Side-chain substitutions in a minibinder against a DUF4377 protein

The target was a DUF4377 domain-containing protein from Flavobacteriaceae: MKNLVKYCLPMVLLLVQSNISAQQKMEIQFGEPFTLLNNVSTTIGDKDHPMIIELTDFMEEWGYDAPPEVENRNYYSDVLYTIKIKAKETEKDISFYSSEINQEGDFSVDLMDYKLIILSDNYQNSSASIEMIINHL

The starting design was a minibinder of 91 residues: GLILELENRGDSVRIEVEFDRPNVYRVLATIGGQPLKITLIIDPDTKGLTFRLLEPDNQELVEKAEAVTRDNDDVLRALIEYDDEVDAALQ

The site centred on a target strand running through E60, W62 and Y64. The binder's fifth strand paired with it through backbone hydrogen bonds from L53, F51 and L49. The binder's first helix lay over the target's W62 and Y75, while its second helix met the loop carrying P67, P68 and E69. All structures and binding changes here were computed, and none was checked by measurement. Each trial altered the best design so far, which I will call the template.

We began with L to V at position 53, in the binder's pairing strand, where leucine made a backbone hydrogen bond with the target's E60. In the prediction, this seemed to enhance affinity, and the variant became the template. Valine kept the bond and also rested against the target's W62. Nearby, the binder's L54 met the target's D57 and its E55 paired with the backbone of F58, although binder residues L49 and T69 gave up some contacts. Valine's branched side chain favors strands, so it may have steadied this end of the pairing.

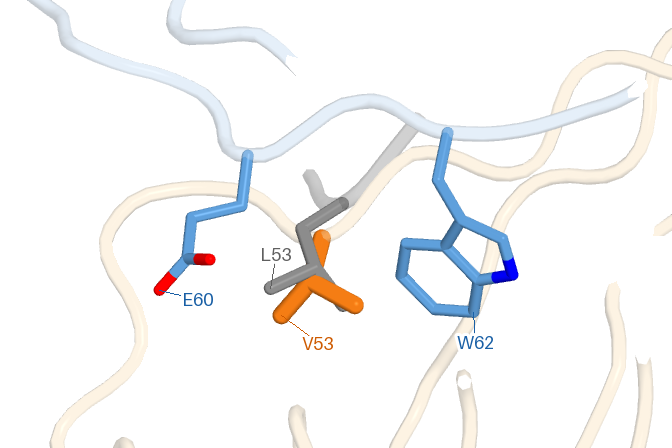
L to V at position 53 beside the target's E60 and W62, with the old side chain gray, the new one orange and target residues blue. Here and below, any dashes link polar atoms that lie close in one sampled model; the discussion ignores those that don't recur across predictions.

The second trial was E to D at position 55, in the loop just after that strand. The glutamate paired with the backbone of the target's F58 and touched both F58 and the similarly charged D57. In the model, the substitution rendered the binder far less sticky toward the target. No reliable bound arrangement emerged, so I cannot say which contacts the shorter acid disturbed.

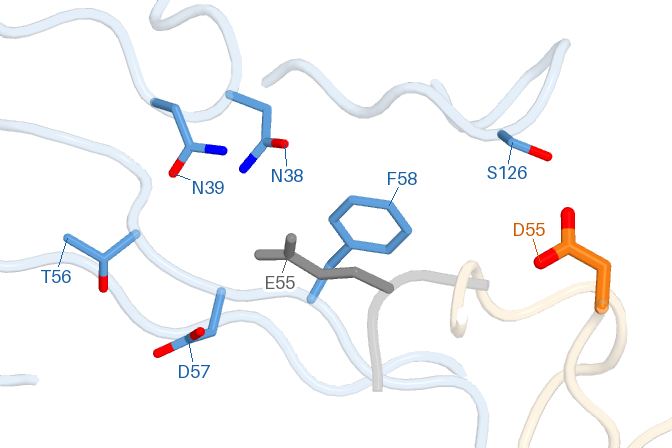
E to D at position 55, overlaid on the template's pose near the target's T56, D57 and F58.

Next came E to N at position 55, replacing the same glutamate beside the target's D57 and F58 with a shorter, neutral amide. With this substitution, the complex was predicted to form much less readily. Again the binder could not be placed with confidence. Removing the like charge was apparently not enough on this template.

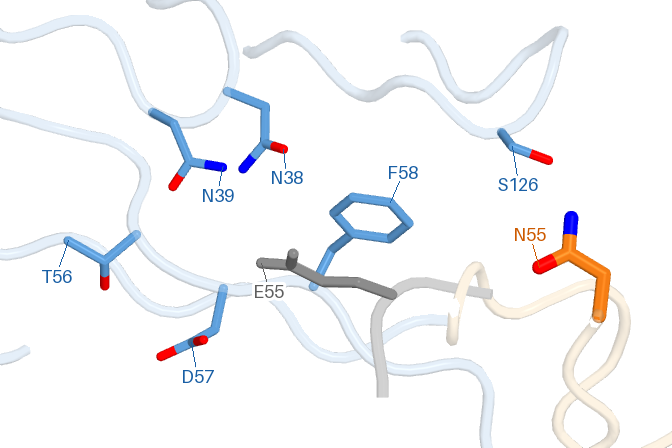
E to N at position 55, overlaid on the template's pose near the target's T56, D57 and F58.

The fourth trial was G to N at position 48, near the other end of the pairing strand, where glycine only grazed the target's Y64, D65 and A66. This seemed to leave predicted affinity intact, and the template stayed. Asparagine leaned on D65 and hydrogen-bonded to the backbone of A66. There was room for a side chain, but polar contacts here may have done little more than replace those with water.

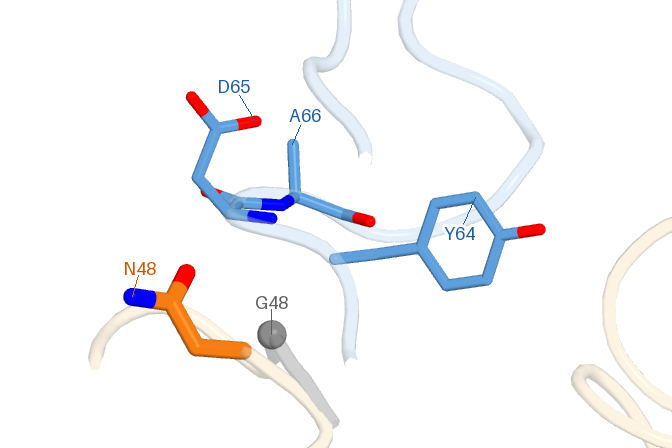
G to N at position 48, with the target's Y64, D65 and A66.

We then moved to the first helix for E to I at position 66. The glutamate lay against the target's W62 and hydrogen-bonded to Y75. As modelled, isoleucine made the binder far less sticky, and there was no trustworthy pose to inspect. One possibility is that this spot needed a long, flexible side chain with a polar tip, whereas isoleucine is nonpolar and branches close to the backbone.

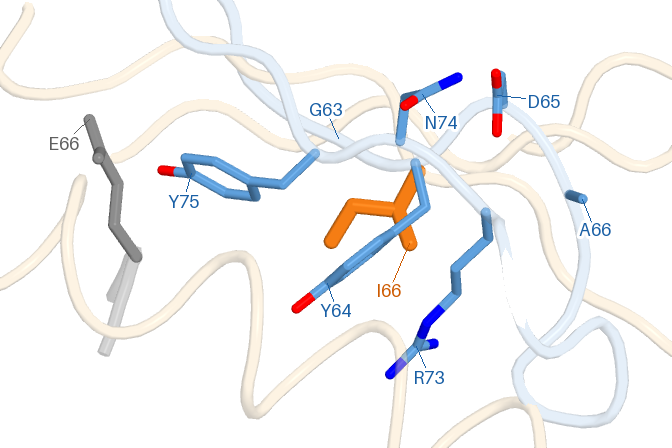
E to I at position 66, overlaid on the template's pose, with target residues including Y64, R73 and Y75.

The sixth trial combined G to R at position 48 with T to L at position 69. The glycine skimmed the target's Y64 through A66, and the threonine, in the first helix, hydrogen-bonded to W62. If the binder took both, its complex was expected to form far less readily. Arginine lay along Y64, D65 and A66, while leucine hardly reached W62. Despite some new contacts elsewhere, the losses included the backbone bond between the binder's L49 and the target's Y64. Losing that bond and the threonine's could explain the drop, but this trial alone could not divide the blame.

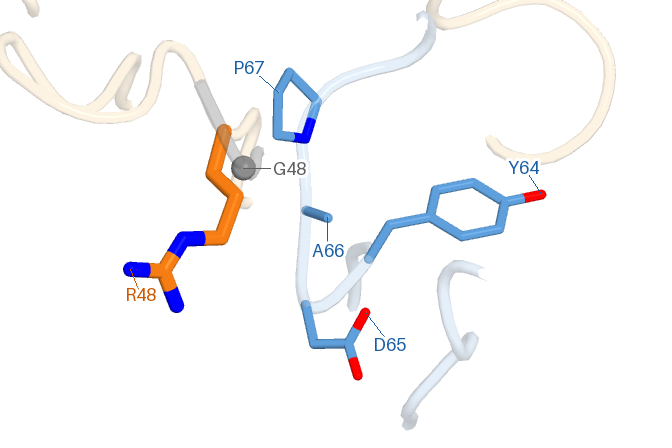
G to R at position 48, with the target's Y64, D65, A66 and P67.

The seventh was Q to E at position 59, in the first helix. Glutamine touched the target's Y123 and S126 and hydrogen-bonded to the backbone of N125 and S126. Computed affinity seemed about the same, and glutamine stayed. Glutamate kept the Y123 contact, lost those bonds and sat near the target's negative E60. That sounds costly, and the contacts did not explain why it was tolerated.

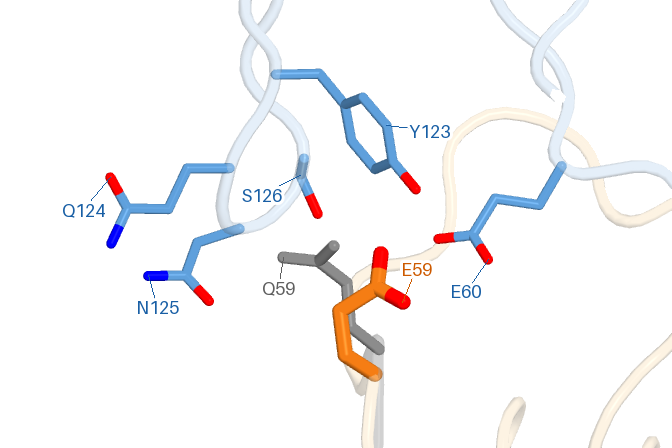
Q to E at position 59, with the target's E60 and Y123 through S126.

The eighth trial was E to W at position 55, putting a large aromatic ring where glutamate had met the target's D57 and F58. The modelled binder was no more or less sticky, so the template was unchanged. Tryptophan found no lasting contact with the target. Other contacts shifted: the binder's L54 left the target's D57, for example, while the binder's own D57 reached the target's F58 and its R52 bonded to Y97. These gains may have offset the losses.

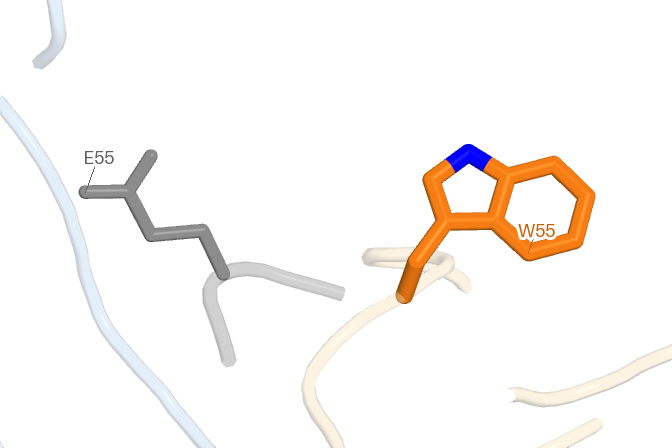
E to W at position 55, with the previous binder overlaid on the new pose.

The ninth paired I to V at position 38 with L to F at position 54. The isoleucine, in the fourth strand, just brushed the target's W62, and the leucine, in the fifth, touched D57 and M59. With both substitutions, the complex was predicted to form about as readily, and neither was kept. Valine still only brushed W62, phenylalanine held M59 alone, and the binder's Q59 lost a bond to the target's S126 backbone. The larger ring apparently found nothing more to grip.

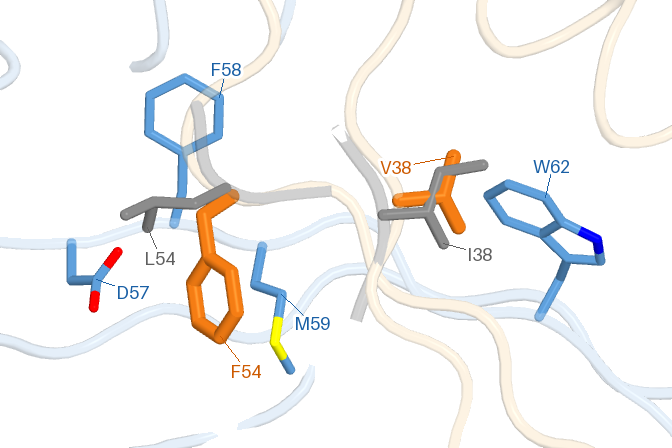
I to V at position 38 and L to F at position 54, with the target's D57, F58, M59 and W62.

The tenth trial was G to R at position 48 by itself, replacing the glycine that skimmed the target's Y64, D65 and A66. This seemed to leave modelled affinity intact and was not carried forward. Arginine touched the target's D65 and Y76 and hydrogen-bonded to the latter. Since arginine alone was tolerated, the large loss in the sixth trial probably came from leucine at position 69, either alone or in combination with it.

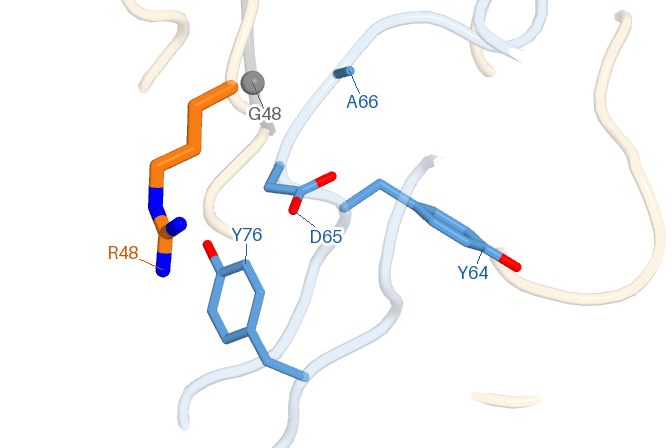
G to R at position 48, with the target's Y64, D65, A66 and Y76.

The eleventh joined G to S at position 48 with E to K at position 66. The glycine had only light contact around the target's D65, while the glutamate met W62 and Y75. In the prediction, the pair rendered the binder stickier, and both joined V53 in the template. Serine touched D65. Lysine stayed against W62, formed a salt bridge with the target's E60 and hydrogen-bonded to S77. The binder's T69 also settled back against W62 and Y64, although its E63 came near the target's like-charged E60. Lysine offers a long hydrocarbon stem for the ring and a positive tip for the acid, which is a plausible explanation, but neither substitution was tested alone.

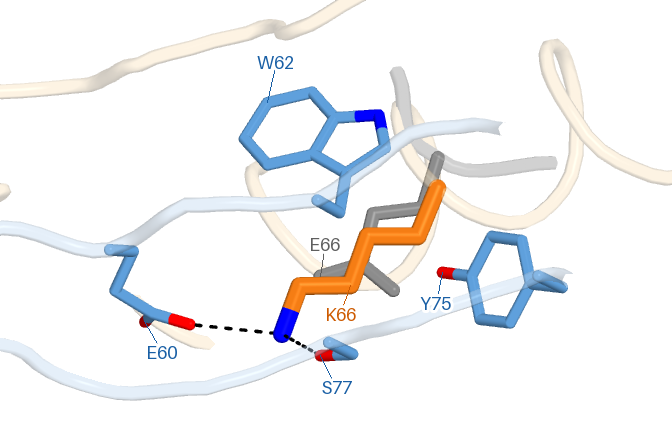
E to K at position 66, with the target's E60, W62, Y75 and S77.

On that template came I to E at position 38, where isoleucine now rested on the target's W62. If the binder underwent this substitution, its complex was expected to form as readily as before, so isoleucine stayed. Glutamate also touched W62, and the binder's L49 and T50 gained contacts with the target's Y76. With valine tolerated earlier, this position appeared undemanding.

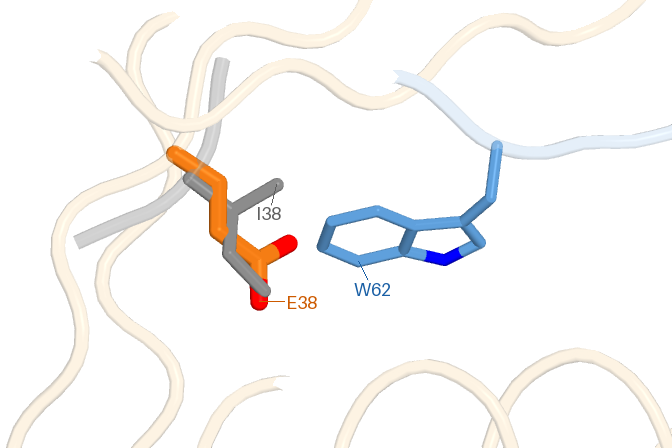
I to E at position 38, beside the target's W62.

The thirteenth trial was E to I at position 55. The glutamate still touched the target's D57 and F58 and paired with the F58 backbone. Isoleucine seemed to preserve the predicted affinity and was not adopted. It kept all those contacts, though the binder's T69 and R77 lost some packing. The backbone bond apparently did not require an acidic side chain.

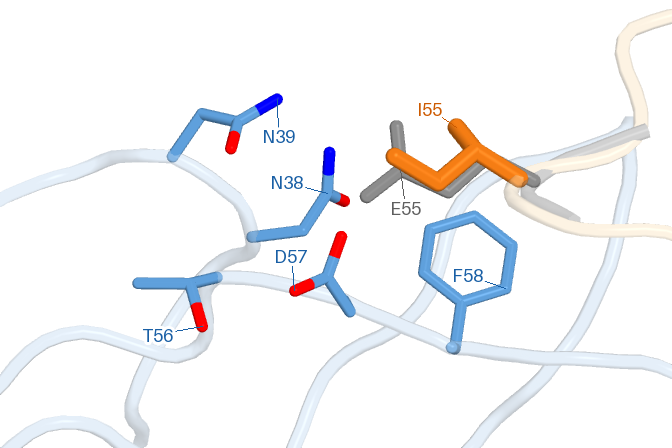
E to I at position 55, with target residues including T56, D57 and F58.

Then came F to W at position 51, in the middle of the pairing strand, where phenylalanine both lay against the target's W62 and bonded to its backbone. In the model, this made the binder neither more nor less sticky, and phenylalanine remained. Tryptophan did both jobs, while the binder's T69 lost its packing against the target's W62 and Y64. Extra aromatic surface seemed to bring no net benefit.

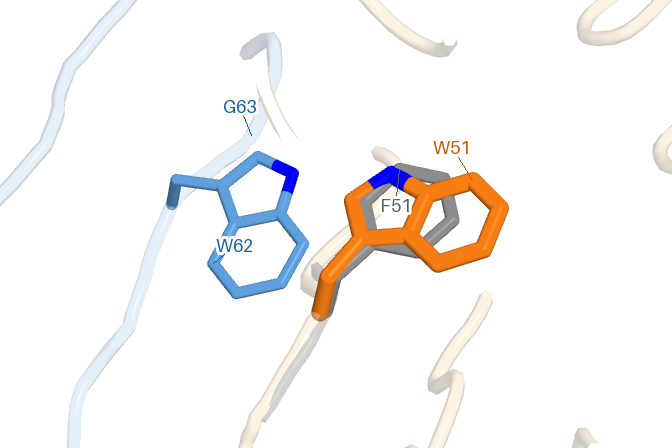
F to W at position 51, with the target's W62 and G63.

The fifteenth trial was E to N at position 55, now with S48 and K66 present, again replacing the glutamate that met the target's D57 and F58. With this substitution, the complex was predicted to form more readily, and N55 entered the template. Asparagine kept the backbone pairing and added hydrogen bonds to D57 and the F58 backbone, while the binder's P56 lost touch with the target's E60. An amide can donate hydrogen bonds where a carboxylate cannot, which may have helped. Yet the same substitution had fared far worse in the third trial. Its benefit apparently depended on S48, K66 or both, for reasons the contacts did not reveal.

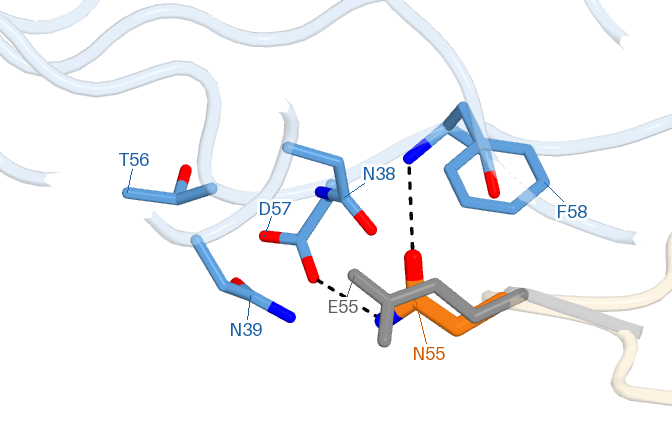
E to N at position 55, with target residues including T56, D57 and F58.

The sixteenth was F to L at position 51, removing the ring from the residue that touched and paired with the target's W62. This seemed to leave computed affinity intact, and the template stood. Leucine kept both the packing and the backbone bond, suggesting that a hydrophobic side chain sufficed without being aromatic.

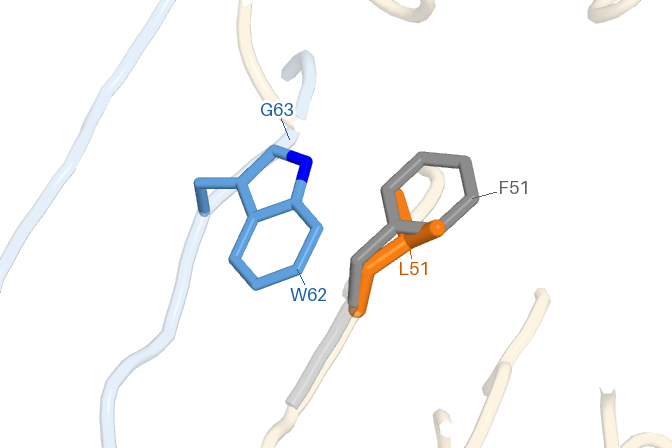
F to L at position 51, with the target's W62 and G63.

The best design overall carried S48, V53, N55 and K66. Its interface was modelled with confidence, and it was predicted to bind far better than the start: GLILELENRGDSVRIEVEFDRPNVYRVLATIGGQPLKITLIIDPDTKSLTFRVLNPDNQELVEKAKAVTRDNDDVLRALIEYDDEVDAALQ

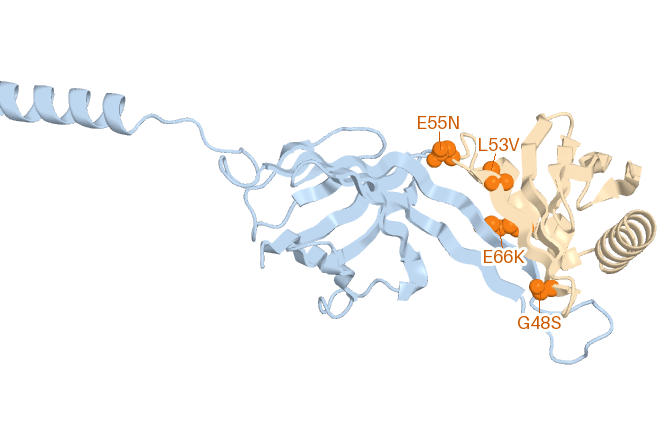
The whole final complex, with the target pale blue, the binder pale orange and side chains that differ from the start as orange spheres.

So what did this target want? The predictions favored a binder strand paired through positions 49, 51, 53 and 55 with the backbone of the target's Y64, W62, E60 and F58. Around the target's W62, they favored valine at binder position 53, a sizeable hydrophobic residue at 51 and a hydrogen-bonding threonine at 69. They favored lysine at 66, reaching the target's E60, together with serine at 48, and in that setting asparagine at 55 beside the target's D57. The second helix retained its packing and salt bridges against the target's loop, though no trial varied it.

Added bulk at binder positions 48, 51 and 54 brought no predicted gain in itself. The choices to avoid were isoleucine at 66, probably leucine at 69, and aspartate or asparagine at 55 in a binder lacking S48 and K66.